The binder covered a patch of fluoroacetyl-CoA thioesterase where several strands ran beside a helix, presenting hydrophobic side chains within a rim of charged, mostly basic ones.

The target's sequence was: MKEIIAGIKGEAELRVSSNELAVNVGSGSLEVFATPVMVMLMEKAACKCVADYMENDETTVGTEMNVKHLSASPAESDIRAEAELTEVNGRELVFSVKAYDNCGIIGEGVHKRFLVFGGRFTEKAKAKLEK

The starting binder's sequence was: GELNLSDKEKERVLKELKKRFKKFAEENGISEGDLDDALSLAFTKFVKGESEHEIMLAAAFFLDGDMELGDKFRKELIKEAKEILN

Backbone model:
């Protein structure tokens, strides 16, 4: 991993279509932006934050997502997630994550990722089904 | 509580833990790669002063979600880390 310091940021965006509504994702019954999709977008922002610091087979995997979904957003909302690296603890990376719609903040929390070597990590996961 | 260890102290303790864990890994069928990953994350949780449950979960993440083995790992980690730090 290239030298990485706290304070770097990443972003990810989406526009809420019918595919991102809770009723269609299967995570709820209403036509509002689904919590798990907000969580996915926050994770994507964190991945983008550190992507250019990864070398060779290095990548990160999520180990914890602790967030609050603060406000509902309807279809056609523009959602932006922001991740800021707040701690580097060896191979553990800690992020402050936030999400916004057209009207303001809709979510916030803490996300943790761990640096792994992607080929080995993927092969280990596949091997679970062969036991 | 969080332990006040420098980055160099953390690195030194982690290297010693890897050495002390070789027999544990062999006895429990843990590959060298899985051991390195599990120790790195679980020791990070230990240094941060997270609960014993969180340390166990960190280990289990790299042990195929095996909670029983993760708990054995946590017990051994806490024991060995305390011995090294004394």
């Amino acid at each position: 991993m290239k030298e990485i310091i706290a304070g770097i940021k990443g972003e990810a965006e989406l526009r809420v279509s019918s595919n991102e509504l809770a009723v269609n994702v299967g995570s709820g019954s209403l036509e509002v932006f689904a919590t798990p999709v907000m969580v996915m977008l926050m994770e994507k922002a964190a991945c983008k934050c550190v992507a250019d610091y990864m070398e060779n087979d290095e990548t990160t995997v999520g180990t914890e997502m602790n967030v609050k979904h603060l406000s509902a957003s309807p279809a056609e909302s523009d959602i932006r997630a922001e991740a800021e690296l707040t701690e580097v603890n060896g191979r553990e990376l800690v992020f402050s994550v936030k999400a916004y719609d057209n009207c303001g903040i809709i979510g916030e929390g803490v996300h943790k990722r761990f640096l792994v070597f992607g080929g080995r990590f993927t092969e280990k996961a596949k091997a679970k089904l062969e036991k | 509580g969080e332990l006040n260890l420098s980055d160099k102290e953390k690195e030194r303790v982690l290297k010693e833990l890897k050495k002390r864990f070789k027999k544990f890994a062999e006895e429990n069928g843990i590959s060298e790669g899985d051991l390195d990953d599990a120790l790195s994350l679980a020791f990070t949780k230990f240094v941060k002063g997270e609960s014993e449950h969180e340390i166990m979960l960190a280990a289990a993440f790299f042990l195929d979600g095996d909670m029983e083995l993760g708990d054995k790992f946590r017990k051994e980690l806490i024991k060995e880390a305390k011995e090294i730090l004394n």

The binder met this surface with its second and third helices and nearby loops. All structures and outcomes here were computed, so each verdict reflects a predicted interface and no measured affinity. Every replacement was made in the binder, and each mutant was built on and compared with the current lead, the best design up to that point.

The first mutant combined D37F and F61L. D37 had formed salt bridges with target R91 and R120, while F61 had rested against target V61, T63 and F121. Predicted affinity fell far below that of the starting design. No reliable binding arrangement emerged, perhaps because charge pairing and aromatic contact were removed together.

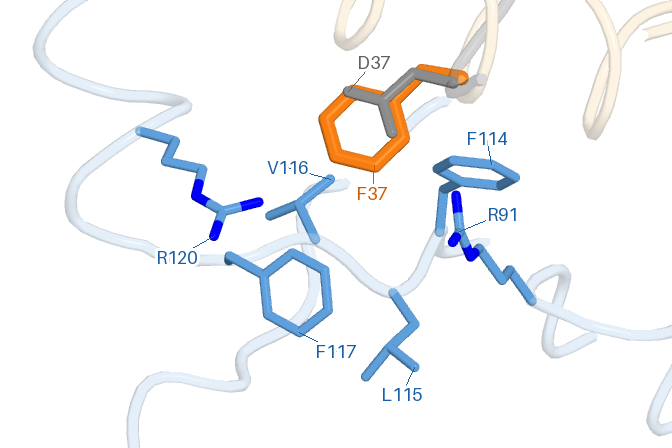
D37F is shown near target R91, F114, V116 and R120, with the old side chain gray, the new one orange and target residues blue. Throughout, dashed lines are the polar contacts of just the one model drawn; the text goes by what most predictions agree on, which may be fewer bonds.

D34A and K45A removed side chains that had paired with the target, D34 with R120 and K124, and K45 with E92. The outcome for modelled engagement was a large loss. The binder could not be placed with confidence, suggesting that one or both charges helped to orient it.

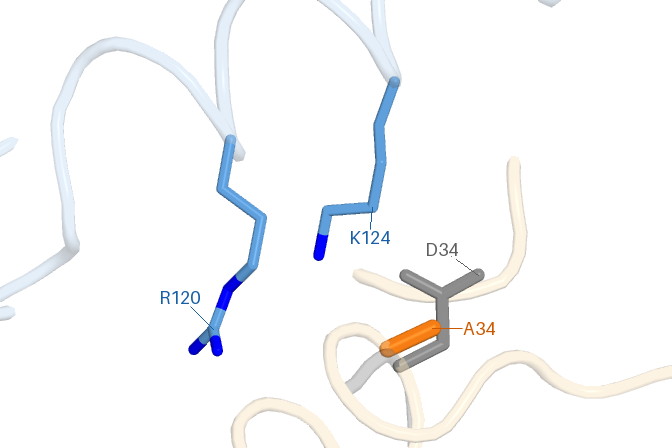
D34A is shown beside target R120 and K124.

D37K and D64I replaced the aspartate facing the target's arginines and a loop aspartate that had bridged target K124 and K131 while touching K128. Predicted binding was far worse, and the complex was uncertain. Reversing one negative charge and deleting another probably suited this basic rim poorly.

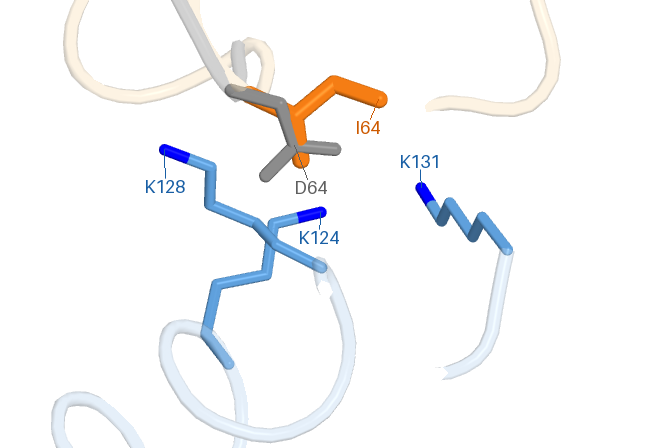
D64I is laid onto the earlier design's pose, near target K124, K128 and K131.

G33R changed a glycine that had grazed target R120, and D64Q changed the aspartate among the target's lysines. Computed affinity dropped steeply, with no dependable placement. Glutamine was polar but could not form salt bridges, and the added arginine may have been repelled by R120.

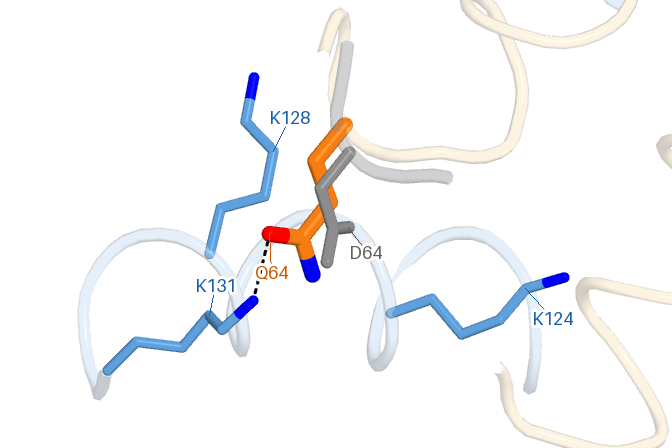
D64Q appears with target K124, K128 and K131.

F21M altered a first-helix residue with no consistent target contact, while S40D altered a second-helix serine that had touched target F114. The result for predicted engagement was an improvement, and this mutant became the current lead. D40 lay against target R91 and formed a salt bridge with it, whereas M21 stayed out of the interface. The new charge pair was the likelier cause, although the replacements were not tested separately.

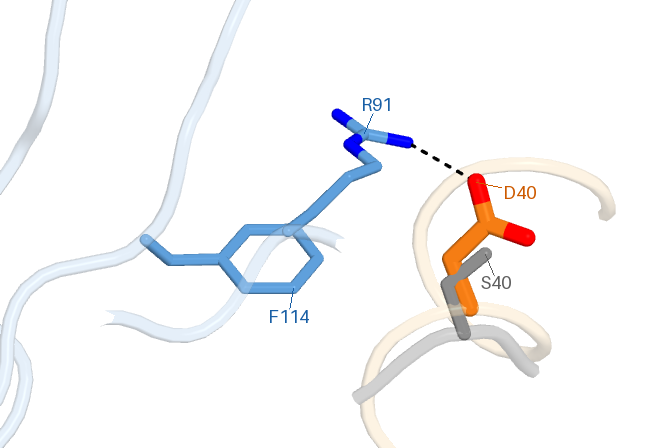
S40D is shown with target R91 and F114.

D34E lengthened the acid that paired with target K124, and L63D put a charge on a loop position lacking any steady target partner. Binding was predicted to be far worse, and no clear arrangement was found. The salt bridge may have needed aspartate's shorter reach, or the leucine may have supported the binder's own structure.

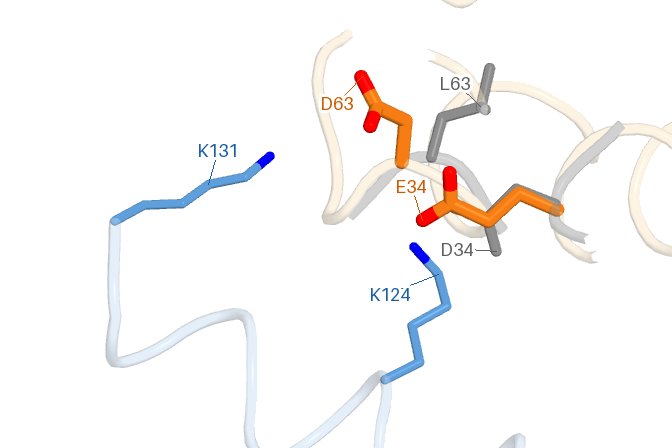
D34E and L63D are laid onto the earlier design's pose, near target K124 and K131.

D36N and E50S neutralized acids that had only brushed target R91 and K112, respectively. The mutant lost predicted affinity relative to the current lead. N36 still skimmed R91, while S50 kept no regular contact. Even loosely engaged acids may have contributed attraction toward the basic surface.

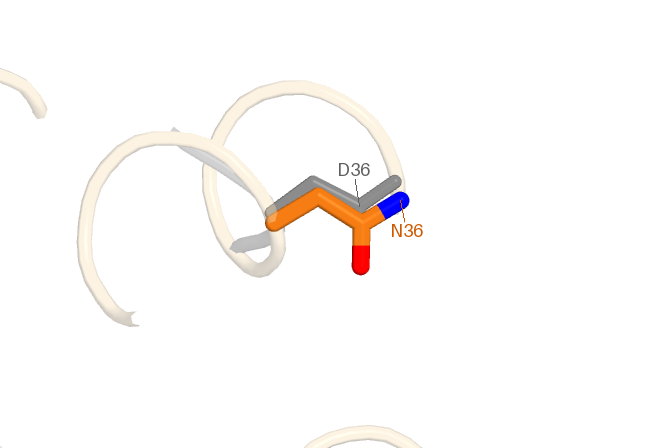
D36N is shown with no target residue close enough to be drawn.

L17T changed a first-helix leucine outside the interface, and L41F changed a second-helix leucine that had leaned on target F114. Modelled engagement improved greatly, and both replacements passed into the current lead. F41 kept the contact with F114 and also reached target T63, while T17 made no lasting contact. The broader aromatic side chain probably covered the strands more fully.

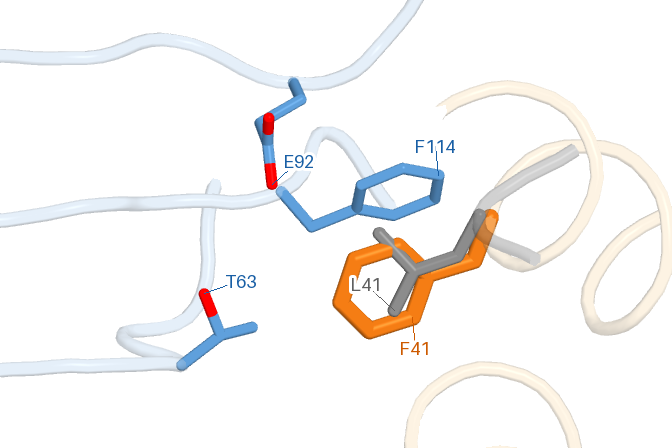
L41F is shown among target T63, E92 and F114.

D40S and F41L restored the starting residues where D40 had paired with target R91 and F41 had spanned target T63 and F114. Under these reversions, computed binding was far worse. S40 only grazed R91 and F114, and L41 touched F114 alone. Elsewhere, binder D36 paired with R91, and binder E54 approached the like-charged target E64. Since T17 and M21 remained, the earlier gains appeared to depend on D40, F41 or both.

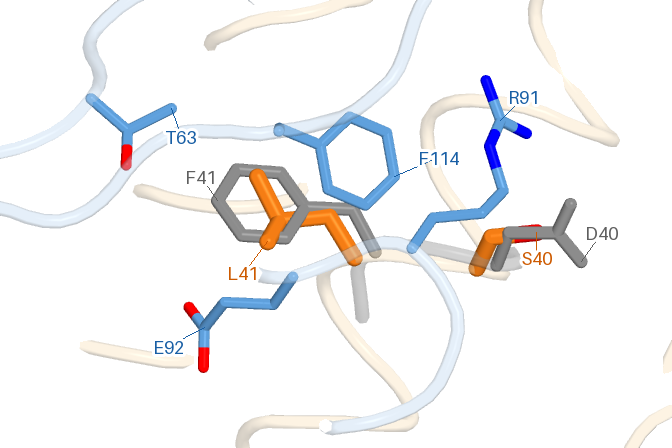
F41L and D40S appear with target T63, R91, E92 and F114.

G33W and D37Y introduced aromatic rings where glycine had skimmed target R120 and aspartate had bridged R91 and R120. Predicted affinity fell sharply. W33 lay against R120 and Y37 against target R91, F114 and V116, while binder D36 gained a salt bridge to R91 and binder D40 touched F114. The added contact apparently could not make up for the charge lost at position 37.

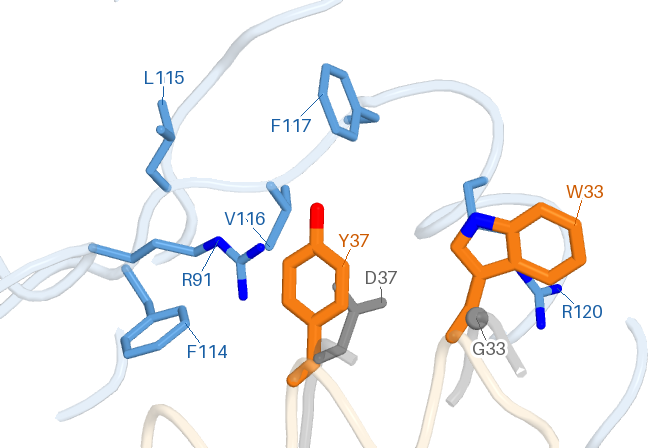
D37Y and G33W are shown near target R91, F114, V116 and R120.

D37L replaced the same aspartate, and K45Y replaced a lysine that had paired with target E92 while lying near the like-charged target K112. The outcome for computed engagement was a large loss, with no trustworthy complex. Any relief of repulsion between the lysines was probably outweighed by the missing salt bridges.

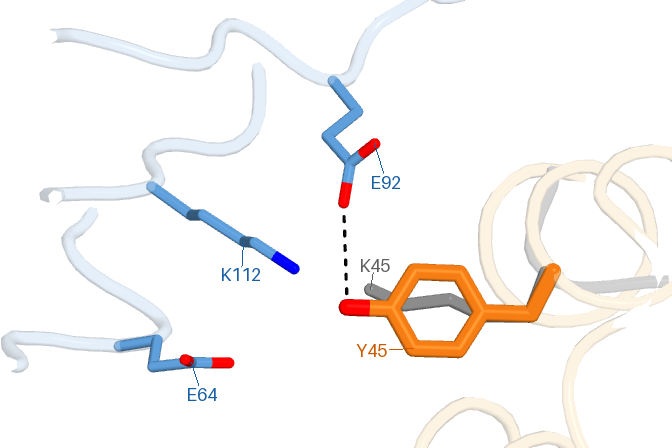
K45Y is shown with target E64, E92 and K112.

F41L removed the ring over target T63 and F114, and T44V changed a threonine resting on target E92. Predicted binding was worse. L41 retained only F114, while V44 touched target N89 as well as E92. The loss of contact with T63 offered the simplest explanation.

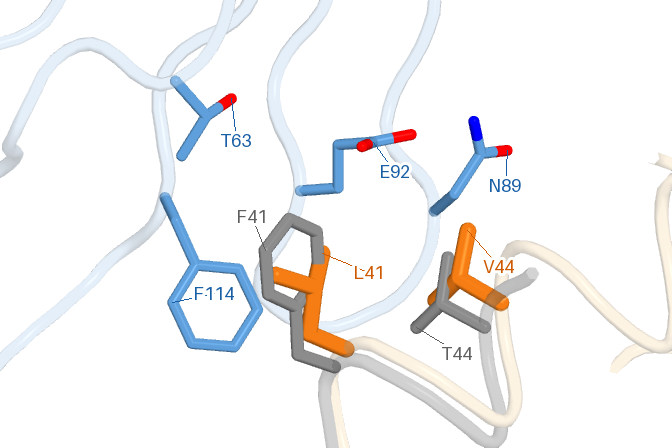
F41L and T44V appear with target T63, N89, E92 and F114.

T44V was then combined with G33S, changing the threonine on target E92 and the glycine at the edge of target R120. The mutant gained predicted affinity and became the current lead. S33 made fuller contact with R120, and V44 again reached N89 and E92. Either small adjustment could have improved the fit, and the result pointed to F41L as the previous mutant's likely weakness.

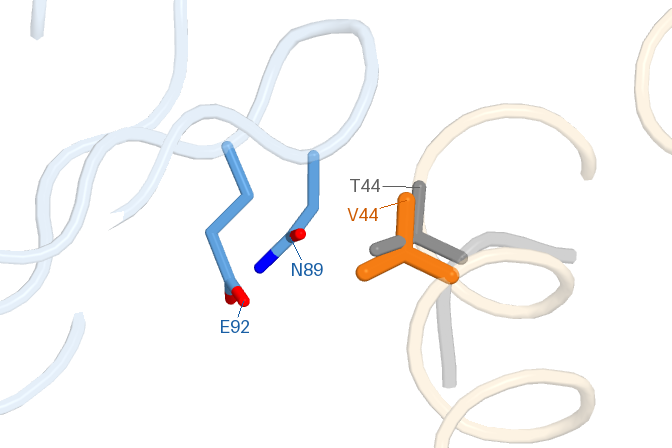
T44V is shown beside target N89 and E92.

D36W replaced an acid in glancing contact with target R91, and F41L again removed the ring on target T63 and F114. Modelled engagement suffered a large loss. W36 found no steady partner, L41 missed T63, and binder F62 lost its contact with target V116. Every return to leucine had now fared worse, which supported a role for F41 without isolating it.

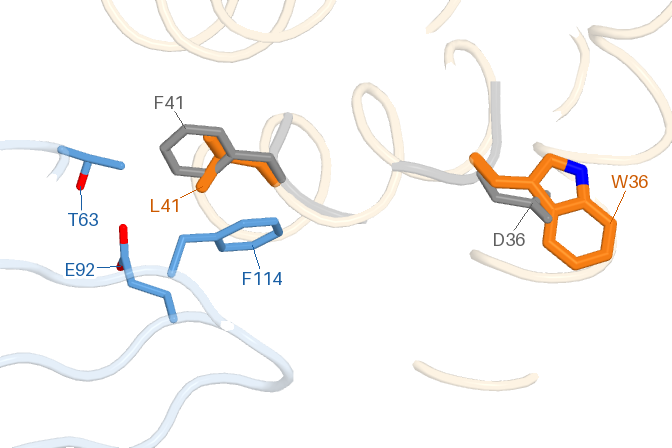
F41L and D36W are shown with target T63, E92 and F114.

D34E extended the acid paired with target K124, and V44K replaced the valine against target N89 and E92. Computed binding was far worse, and the binder's position was unresolved. Lysine may have been too long for this site despite the nearby acid, but D34E had also appeared in an earlier large loss.

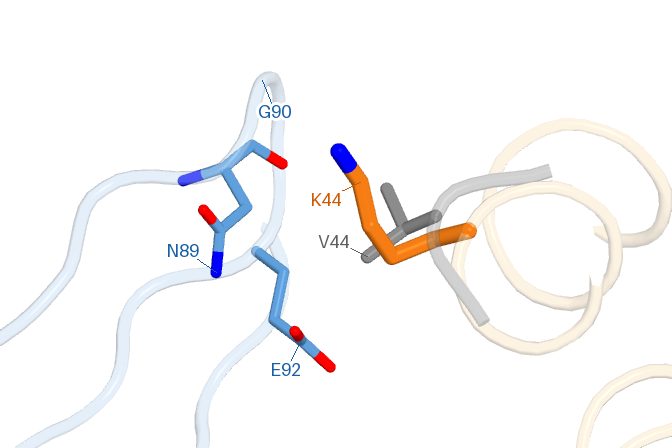
V44K appears near target N89, G90 and E92.

F41V shrank the residue covering target T63 and F114, while F61Y added a hydroxyl to the ring against target V61, T63 and F121. Expected affinity fell far below that of the current lead, and no convincing complex emerged. Valine probably lacked the reach of phenylalanine, and the hydroxyl may have been costly to bury.

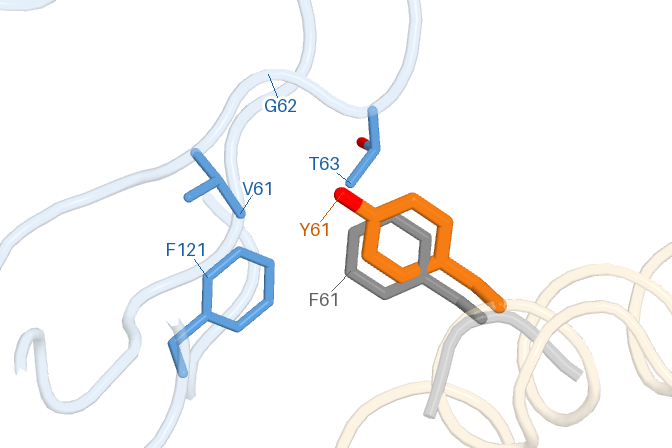
F61Y is shown among target V61, G62, T63 and F121.

S33E changed the serine on target R120, and F61H changed the ring on target V61, T63 and F121. The effect on predicted engagement was a large loss. E33 touched R120 without forming a salt bridge, while H61 lost V61 and only brushed T63 and F121. The smaller, more polar ring seemed a poor match for this largely hydrophobic patch.

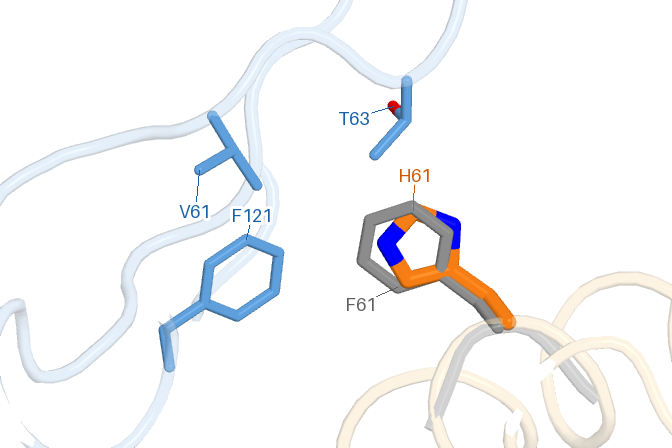
F61H is shown with target V61, T63 and F121.

F41W enlarged the ring on target T63 and F114, and V44Q replaced the valine on target N89 and E92. Binding was predicted to be far worse. W41 kept the old contacts and added a hydrogen bond to E92, while Q44 touched only N89. These contacts did not readily explain so large a loss, though the bulkier neighbors may have crowded each other.

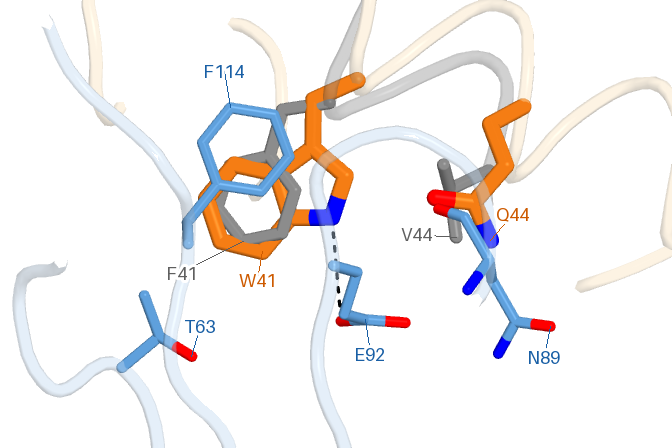
F41W and V44Q appear with target T63, N89, E92 and F114.

The best design overall carried L17T, F21M, G33S, S40D, L41F and T44V. Its interface was modelled with confidence, and it was predicted to bind far better than the starting design.

Its sequence was: GELNLSDKEKERVLKETKKRMKKFAEENGISESDLDDALDFAFVKFVKGESEHEIMLAAAFFLDGDMELGDKFRKELIKEAKEILN

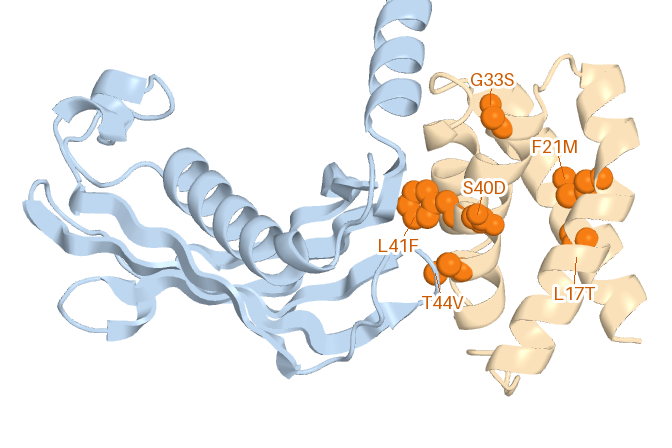
The whole final complex is shown with the target pale blue, the binder pale orange and the side chains that differ from the start as orange spheres.

For this target, the predictions favored a binder with an aromatic center and a largely acidic border. At the center, binder F41 covered target T63 and F114, binder F61 met target V61, T63 and F121, and binder F62 met target F114, V116 and F121. Around them, binder aspartates answered the target's basic rim: D34 paired with K124, D37 with R91 and R120, D40 with R91, and D64 with K124 and K131. Binder E50 paired with target K112, and where the target turned acidic, binder K45 and K48 paired with its E92 and E87. Compact residues were favored at binder positions 33 and 44, serine and valine respectively.

The predictions disfavored mutants that removed or reversed the binder's paired charges, lengthened D34, put a long polar side chain at position 44, or exchanged phenylalanine at 41 or 61 for something smaller, larger or more polar. Because replacements always came in pairs, these preferences were best supported where they recurred with different partners, as they did for aspartate at 37 and phenylalanine at 41 and 61.